# Minibinder mutations against a GntR family transcriptional regulator

The target is a transcriptional regulator of the GntR family, or possibly one domain of it.

Target sequence: MFHLEAVSAQRLYRLIAERIAQKIRAGGFPVGSRLPAERELAELLQVSRSSVREALIALELSGYVEVRVGSGVYVTTARGPGTPALAASGNAPGIADSASGIGPFELLQARLLIEPECAAYAACKGTQGQRAKVRQAQRALSDAGAGKHLDRAFHAAIAAACGNAALEAVVLHLWNLAEASPVYERLGKHFVDRKVWGLAAIEHDRIADAILERDPIRARHAMSAHLIAVMARLREDFADSVPQAKHPPPACDAFPSRGRRQRPGTADGAASPAWAAPVSSVVEPI

Starting binder sequence: SRRTARNIRRGERIIDRAMASDDPAERARAIDRVFDIFDADRGANDLERLSAAWYALIERYLQ

Backbone model:
């Protein structure tokens, strides 16, 4: 077996995180200060707000910043806890995210392409027993009120009922990647609370109803809508531009989502600083 | 069906307005609204057209 080191595209959020970490290390964002808002960073770096969101979480996991939901993102140290940011420098040691570097929004986009079809097939092809297991998993999650393992079990039951072992294996693999992602887990801890689990329970019930009623079009649409809502919840603003002291939220067990906010009249007062020069790597969608 | 075509156009307008908004929460609510419109129409004929239109709207939402 011969080995050629492939030229790998660096994940865009890792490059963004390293750019911000470099500025923190250089003192351009002083310890204790609040970073520019997510949408301001996205404009300065000419990247999506989702990529900035992932980068900020990676910086938090690396110890450079603290995300204070409702207030903003604050610099905690100029050096991090001995772990460099998730840059493409090649010599950086372990990353605070998964070894693959796959972003949460890439994973959710893959799920959006696949799981609605699994739901449609489960409605068409699932045996009565398999469809009953989907309802059981939905009710177990709803009765518990929250739970990553119960959420996985619900989606896994649908994939098992779809009648295609390859599709089931793909869905389980995507969930394995998600569970191995510290960035994905941290987003959940910040943005998923009992209110979000309540919204998800309504969405899960619609999916299960469609599958039990053998309505594949409704099942497809309900799963699509659910995954879109999950993505939107993970895009909620960390804070307004005005800092406010906030107490910690209560428990947070699943995916919060609200879409990102764009502001009018962006970049009106500044040329891009040299540290914000456009990132050259393109994040590859699924 | 003319009802299905009308509902598809209504869904497209809802998504276009939401995509013009700077509020991502409005975008998520727009998807729920389109789901309700299409779900109410699912008892009509032309279900394949409705499903294809749904995926076209979802792809527009993502891009």
């Amino acid at each position: 077996m011969f080995h050629l080191e492939a030229v790998s595209a660096q994940r865009l959020y890792r490059l963004i995180a390293e750019r911000i970490a470099q500025k923190i290390r250089a003192g351009g964002f002083p310890v204790g200060s609040r970073l520019p808002a997510e949408r301001e960073l996205a404009e300065l770096l000419q990247v999506s707000r989702s990529s900035v969101r992932e980068a900020l979480i990676a910086l938090e996991l690396s110890g450079y910043v603290e995300v204070r939901v409702g207030s903003g993102v604050y610099v905690t140290t100029a050096r991090g806890p001995g772990t460099p940011a998730l840059a493409a420098s090649g010599n950086a040691p372990g990353i605070a995210d998964s070894a693959s570097g796959i972003g949460p929004f890439e994973l959710l986009q893959a799920r959006l392409l696949i799981e609605p079809e699994c739901a449609a097939y489960a409605a068409c092809k699932g045996t009565q027993g398999q469809r009953a297991k989907v309802r059981q998993a939905q009710r177990a999650l709803s009765d518990a009120g929250a739970g990553k393992h119960l959420d996985r079990a619900f989606h896994a039951a649908i994939a098992a009922a779809c009648g295609n072992a390859a599709l089931e294996a793909v869905v389980l693999h995507l969930w394995n990647l998600a569970e191995a992602s510290p960035v994905y887990e941290r987003l959940g801890k910040h943005f998923v609370d009992r209110k979000v689990w309540g919204l998800a329970a309504i969405e899960h019930d619609r999916i299960a109803d469609a599958i039990l009623e053998r309505d594949p079009i409704r099942a497809r649409h309900a799963m699509s809508a659910h995954l879109i809502a999950v993505m939107a919840r993970l895009r909620e603003d960390f804070a307004d531009s005005v800092p406010q002291a906030k107490h910690p939220p209560p428990a947070c067990d699943a995916f919060p989502s609200r879409g990102r906010r764009q502001r009018p009249g962006t970049a009106d007062g500044a040329a891009s600083p040299a540290w914000a020069a456009p990132v050259s790597s393109v994040v590859e969608p699924i | 069906s003319r009802r299905t075509a009308r509902n598809i156009r209504r869904g497209e307008r809802i998504i276009d307005r939401a995509m013009a908004s700077d509020d991502p929460a409005e975008r998520a609510r727009a998807i729920d609204r389109v789901f309700d419109i299409f779900d109410a129409d699912r008892g009509a004929n032309d279900l394949e057209r409705l499903s294809a239109a749904w995926y076209a709207l979802i792809e527009r939402y993502l891009q």

All structures and binding effects described here are computed, and only experiments could confirm them.

## 1. F35W

F35W enlarges an aromatic side chain in binder helix 2. The reference, meaning the best design so far, is the starting sequence, which cannot be placed reliably on the target, so the partners of F35 are unknown.

The predicted consequence of F35W is weakened binding, and the mutation is dropped. The placement of W35 is also uncertain. The larger ring may be harder to accommodate, but no dependable contact shows this.

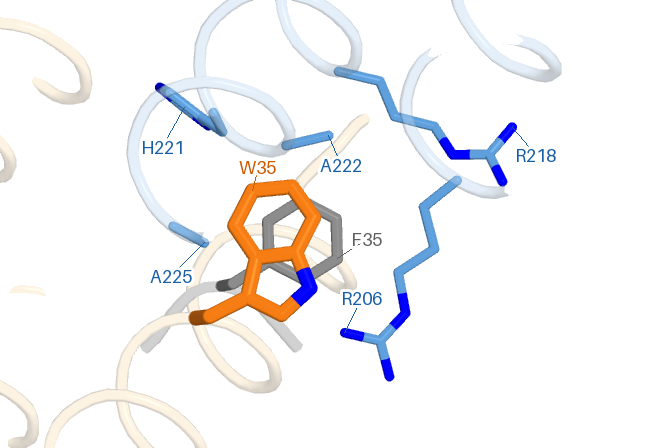
F35W, with the old side chain in gray, the new one in orange, and target residues R206, R218, H221, A222 and A225 in blue. Only one of the repeated predictions is pictured each time, with dashes for its possible hydrogen bonds; the discussion ignores those that don't recur across predictions.

## 2. F35Y

F35Y adds a hydroxyl to the same ring, whose contacts are undefined.

If we introduce F35Y, we see roughly steady predicted binding, and the reference keeps F35. No trustworthy pose emerges. One tentative reading is that this position tolerates a ring of similar size better than a bulkier one.

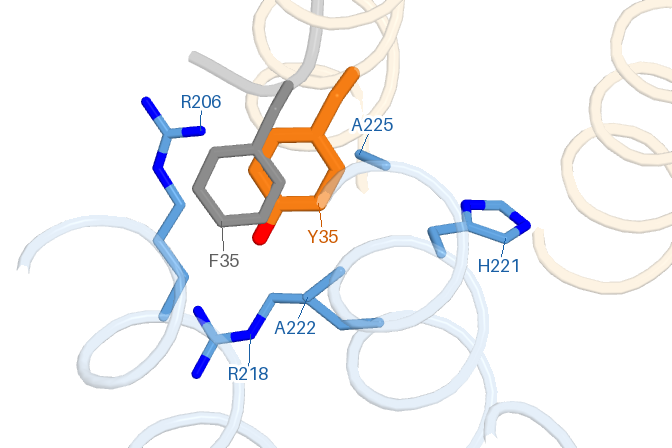
F35Y, shown with target residues R206, R218, H221, A222 and A225.

## 3. R42Y

R42Y exchanges a positive side chain in binder helix 3 for a neutral aromatic one. R42 has no established partner.

The binder with R42Y is predicted to underperform the reference and is set aside. Its position on the target remains unresolved, so contacts cannot explain the loss.

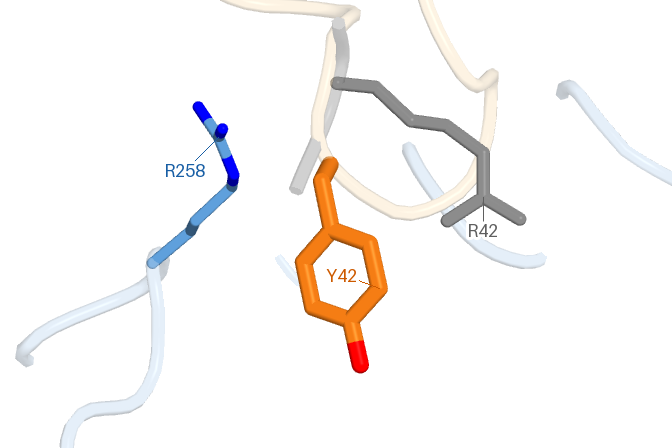
R42Y near target R258, with the old binder overlaid on the new pose.

## 4. L50S

L50S puts a small polar residue in place of a leucine in binder helix 4, again with no known target contacts.

Grafting L50S onto the reference loosens its modelled grip on the target, so L50 stays. S50 cannot be located reliably either. Serine favors helices less than leucine does, which could make the binder's own fold less stable.

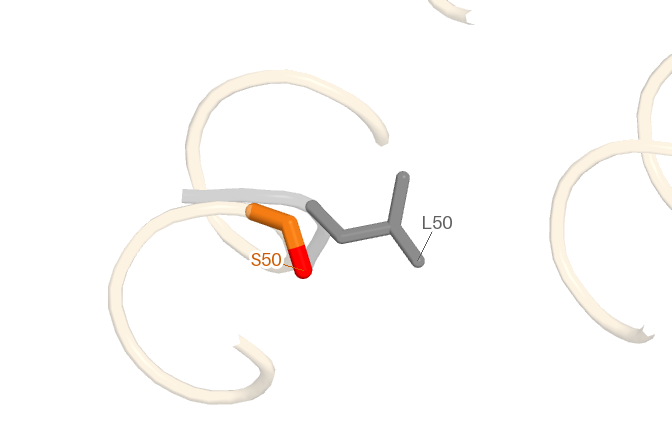
L50S, with the old binder overlaid on the new pose and no target residue near enough to draw.

## 5. F35G/Y55E

This design removes two aromatic rings, leaving glycine in binder helix 2 and glutamate in helix 4. What either ring touches in the reference is unclear.

Variant F35G/Y55E shows a loss in predicted affinity and is not kept. The binding mode is still undefined. Losing aromatic surface may matter, but the two mutations cannot be judged separately.

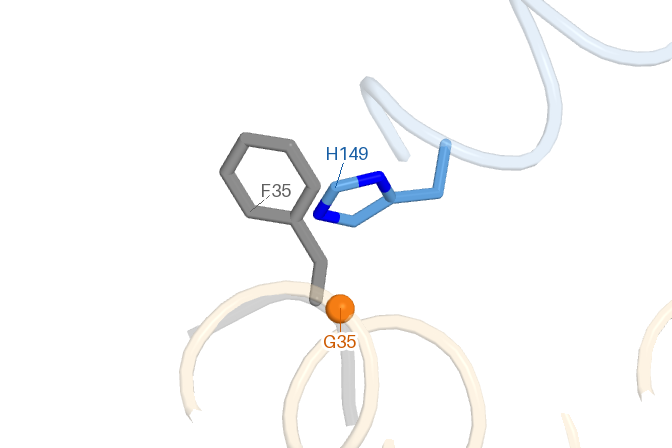
F35G near target H149, with the old binder superimposed on the new pose.

## 6. Y61A

Y61A trims a tyrosine near the end of binder helix 4 to a methyl group. The reference gives no firm view of its partners.

The computed consequence of Y61A is weakened binding, so Y61 remains. The ring may supply packing that alanine cannot, although this design has no reliable pose to support the idea.

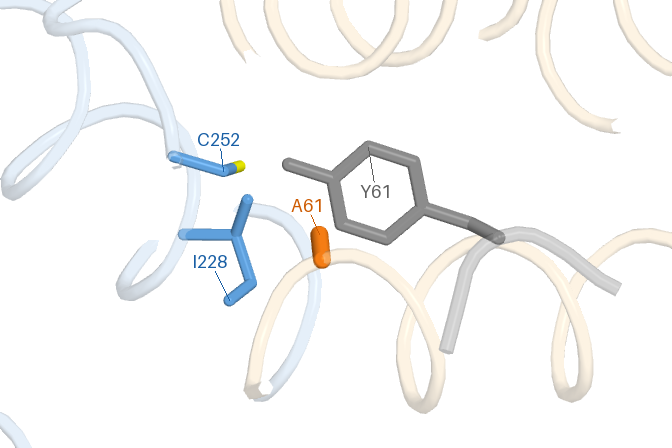
Y61A with target I228 and C252, the old binder overlaid on the new pose.

## 7. A25G/F38D

Both mutations fall in binder helix 2, at positions without assignable contacts. A25G adds backbone flexibility, and F38D replaces a ring with a negative charge.

If we introduce A25G/F38D, we see looser predicted binding, and neither is retained. The complex remains poorly defined. A less stable helix or the missing ring could be responsible.

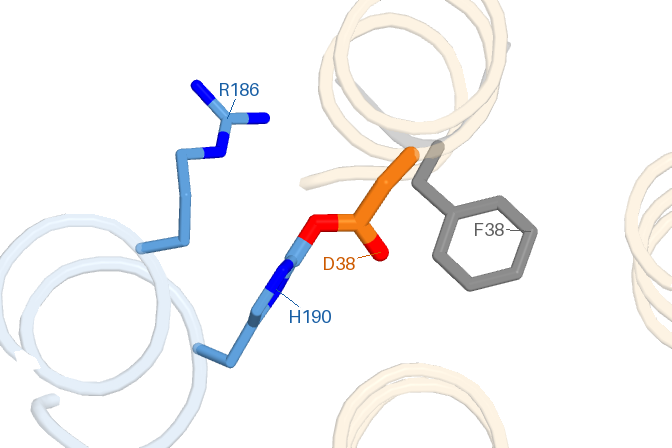
F38D with target R186 and H190, the old binder superimposed on the new pose.

## 8. R42K/L47N

R42K keeps the positive charge in binder helix 3, while L47N makes a nearby loop residue polar. Neither original residue has a known partner.

The binder with R42K/L47N is expected to underperform the reference, which stays as it is. With no dependable placement, the contacts cannot say which mutation is costly.

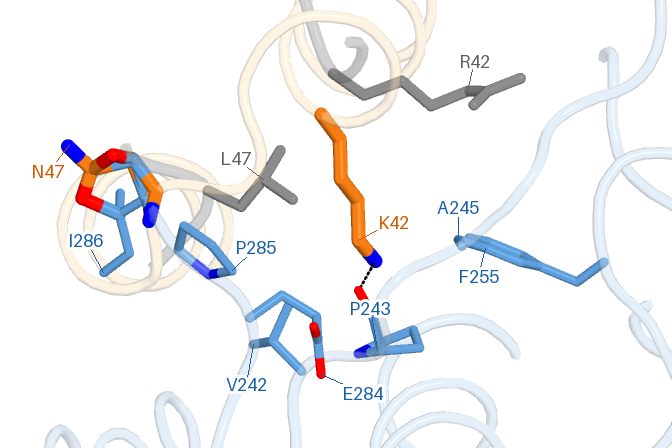
R42K/L47N with target residues including V242, P243, F255 and E284, the old binder overlaid on the new pose.

## 9. W54Q

W54Q replaces a large aromatic residue in binder helix 4 with a flexible amide. The contacts of W54 are unresolved in the reference.

Grafting W54Q onto the reference loosens its predicted grip, so W54 is kept. The partners of Q54 are no clearer, and the loss of a broad nonpolar surface is only a possible explanation.

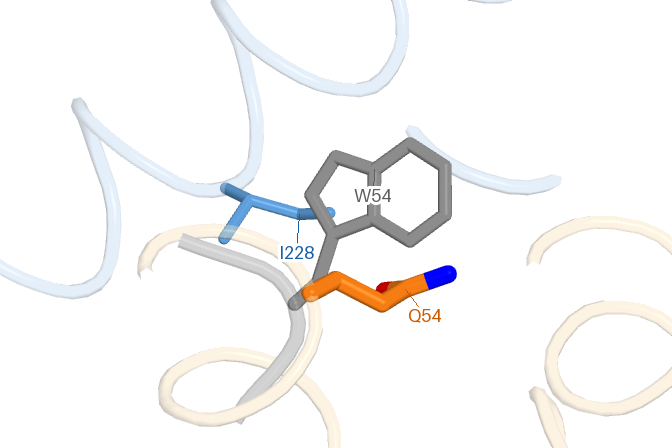
W54Q near target I228, with the old binder superimposed on the new pose.

## 10. D23Q/R42W

D23Q neutralizes a binder loop residue, and R42W puts a bulky ring in helix 3. Neither D23 nor R42 has a defined target contact.

Variant D23Q/R42W shows a computed loss in affinity and is dropped. Its pose is again uncertain. Together with R42Y, it suggests that an aromatic residue suits position 42 poorly, though D23Q may contribute.

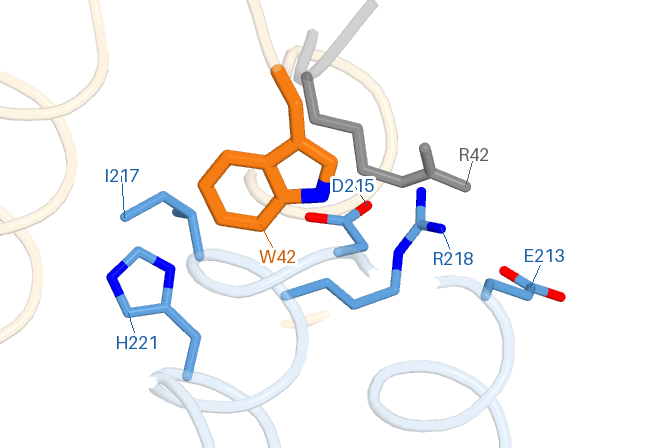
R42W, shown with target residues E213, D215, I217, R218 and H221.

## 11. R27I/R42K

R27I replaces a charged residue in binder helix 2 with a branched hydrophobic one, alongside R42K in helix 3. The partners of both arginines are unknown.

The predicted consequence of R27I/R42K is greatly strengthened binding, and this design becomes the reference. The binder now has a credible placement. I27 makes no consistent target contact, and K42 lies near target R218, another positive charge, so these contacts do not explain the gain.

I27 might act through the binder's own fold. However, neither mutation is tested alone, and the earlier loss with K42 also involves L47N, so the credit belongs to the pair.

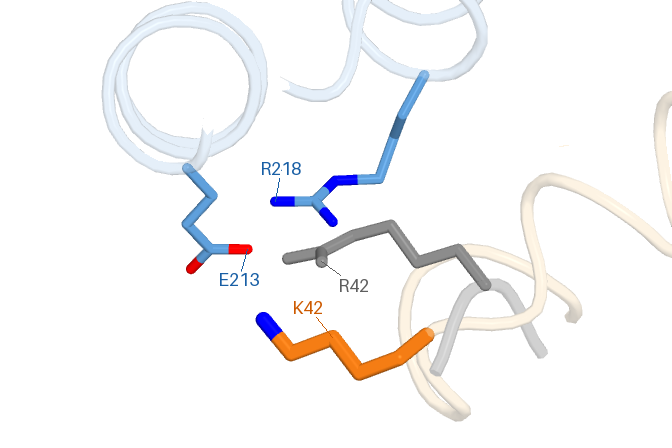
R42K with target E213 and R218, the old binder overlaid on the new pose.

## 12. A44Y/L62N

A44Y enlarges a residue in binder helix 3 that rests against target R218. L62N puts an amide in helix 4, where the leucine lies against target L112 and M231.

If we introduce A44Y/L62N, we see looser modelled binding, and both mutations are dropped. Y44 meets target D215 instead, and binder Y55 gains contact with target R220. N62 only grazes target Q109, L112, I228 and M231. Asparagine may suit this largely nonpolar patch poorly, but its effect cannot be separated from that of A44Y.

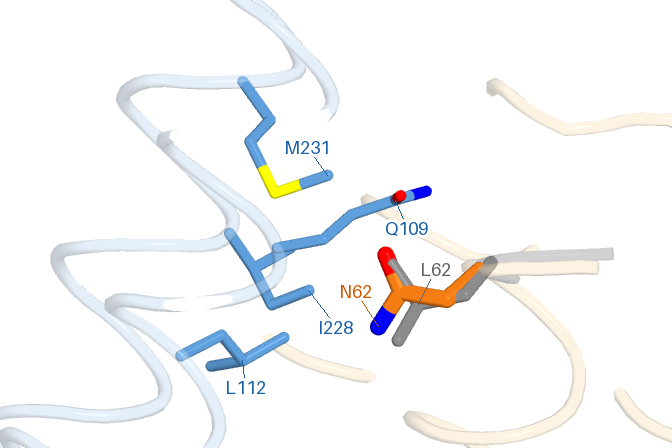
L62N with target Q109, L112, I228 and M231, the old binder superimposed on the new pose.

## 13. Y61L

Y61L swaps tyrosine for an aliphatic side chain in binder helix 4. In the reference, Y61 sits against target I228 and M231 and hydrogen bonds to the backbone of target A232.

The binder with Y61L is predicted to underperform the reference by a wide margin, so Y61 stays. With L61, the binder can no longer be positioned reliably. Tyrosine probably anchors it by combining a flat packing surface with a hydrogen-bonding hydroxyl. Leucine offers neither, and nor does the alanine in design 6.

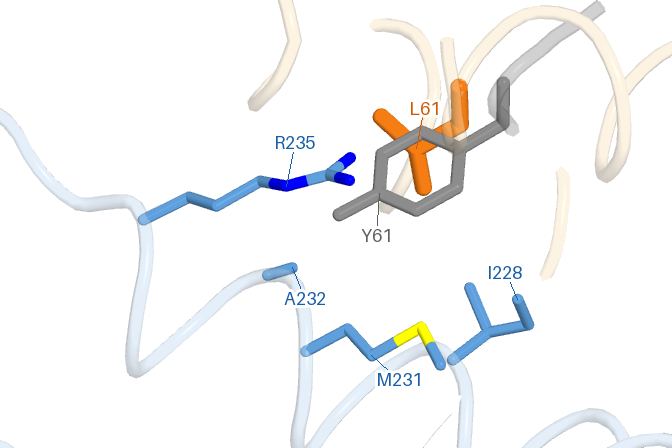
Y61L, shown with target residues I228, M231, A232 and R235.

## 14. D32N

D32N removes a negative charge from binder helix 2 with little change in shape. D32 forms a salt bridge with target R206.

Grafting D32N onto the reference improves its predicted grip, making R27I/D32N/R42K the new reference. N32 has no persistent target contact, so the gain comes despite a lost salt bridge and is not explained by the contacts. One possibility is that it eases repulsion along the binder helix, where D36 and D39 follow on successive turns.

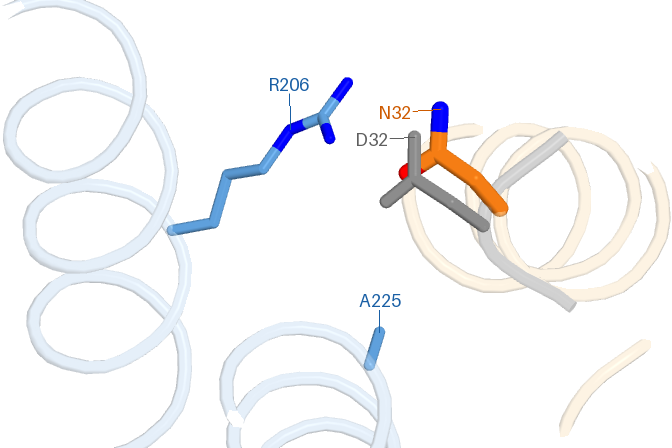
D32N, shown with target residues R206 and A225.

## 15. L62T

L62T places a smaller, branched side chain bearing a hydroxyl at the end of binder helix 4. L62 makes nonpolar contact with target L112 and M231.

Variant L62T shows a large gain in predicted affinity and is carried forward. T62 stays against M231, gives up L112, and forms a backbone hydrogen bond to target Q109. Elsewhere, binder K42 switches its salt bridge from target E213 to D215 and is no longer close to target R218, although binder D46 now approaches the like charge of D215.

Threonine may keep enough nonpolar surface for M231 while letting the binder settle differently, which the asparagine in design 12 may not do. The gain could therefore arise partly away from the mutation.

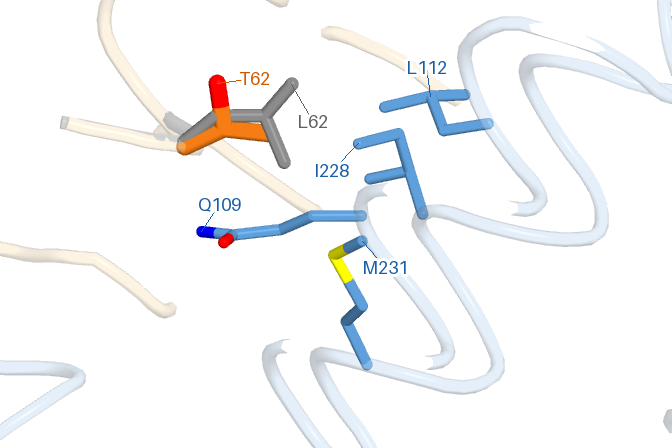
L62T with target Q109, L112, I228 and M231, the old binder overlaid on the new pose.

## The best design and what the target favors

The best design is R27I/D32N/R42K/L62T, which has a confidently modelled interface and far better predicted binding than the start.

Final binder sequence: SRRTARNIRRGERIIDRAMASDDPAEIARAINRVFDIFDADKGANDLERLSAAWYALIERYTQ

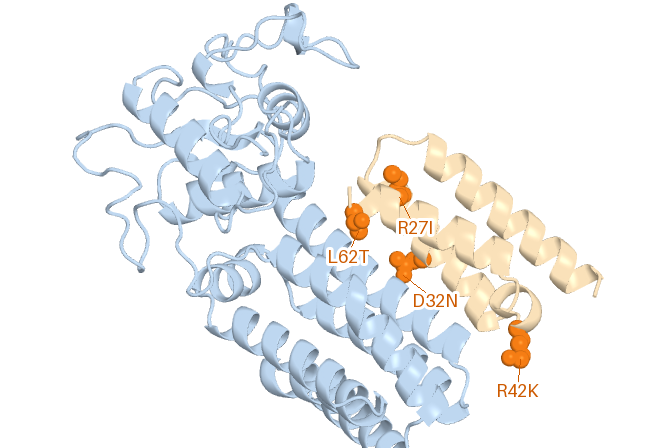
The final complex, with the target in pale blue, the binder in pale orange, and the side chains changed by R27I/D32N/R42K/L62T as orange spheres.

The predictions favor aromatic and nonpolar side chains along the target's helical surface from R220 to R235. Binder F35, F38, W54 and Y55 gather around target H221, which also hydrogen bonds with binder N45 and S51, while binder I31 and I58 cover target I228. The clearest preference is for tyrosine at binder position 61, which lies against target I228, M231, A232 and R235 and bonds to the A232 backbone. Beside it, threonine is favored at position 62, facing target Q109 and M231.

Complementary charges complete the modelled interface. Binder D36 pairs with target R206, binder D39 with target R206 and R218, and binder K42 with target D215. Not every salt bridge is worth keeping, since neutral asparagine is preferred to aspartate at binder position 32. I27 is supported only in combination with K42.

In the binder, the predictions argue against replacing Y61 with leucine or alanine, enlarging F35 to tryptophan (tyrosine is tolerated), putting an aromatic residue at position 42, and making the polar mutations L50S or W54Q.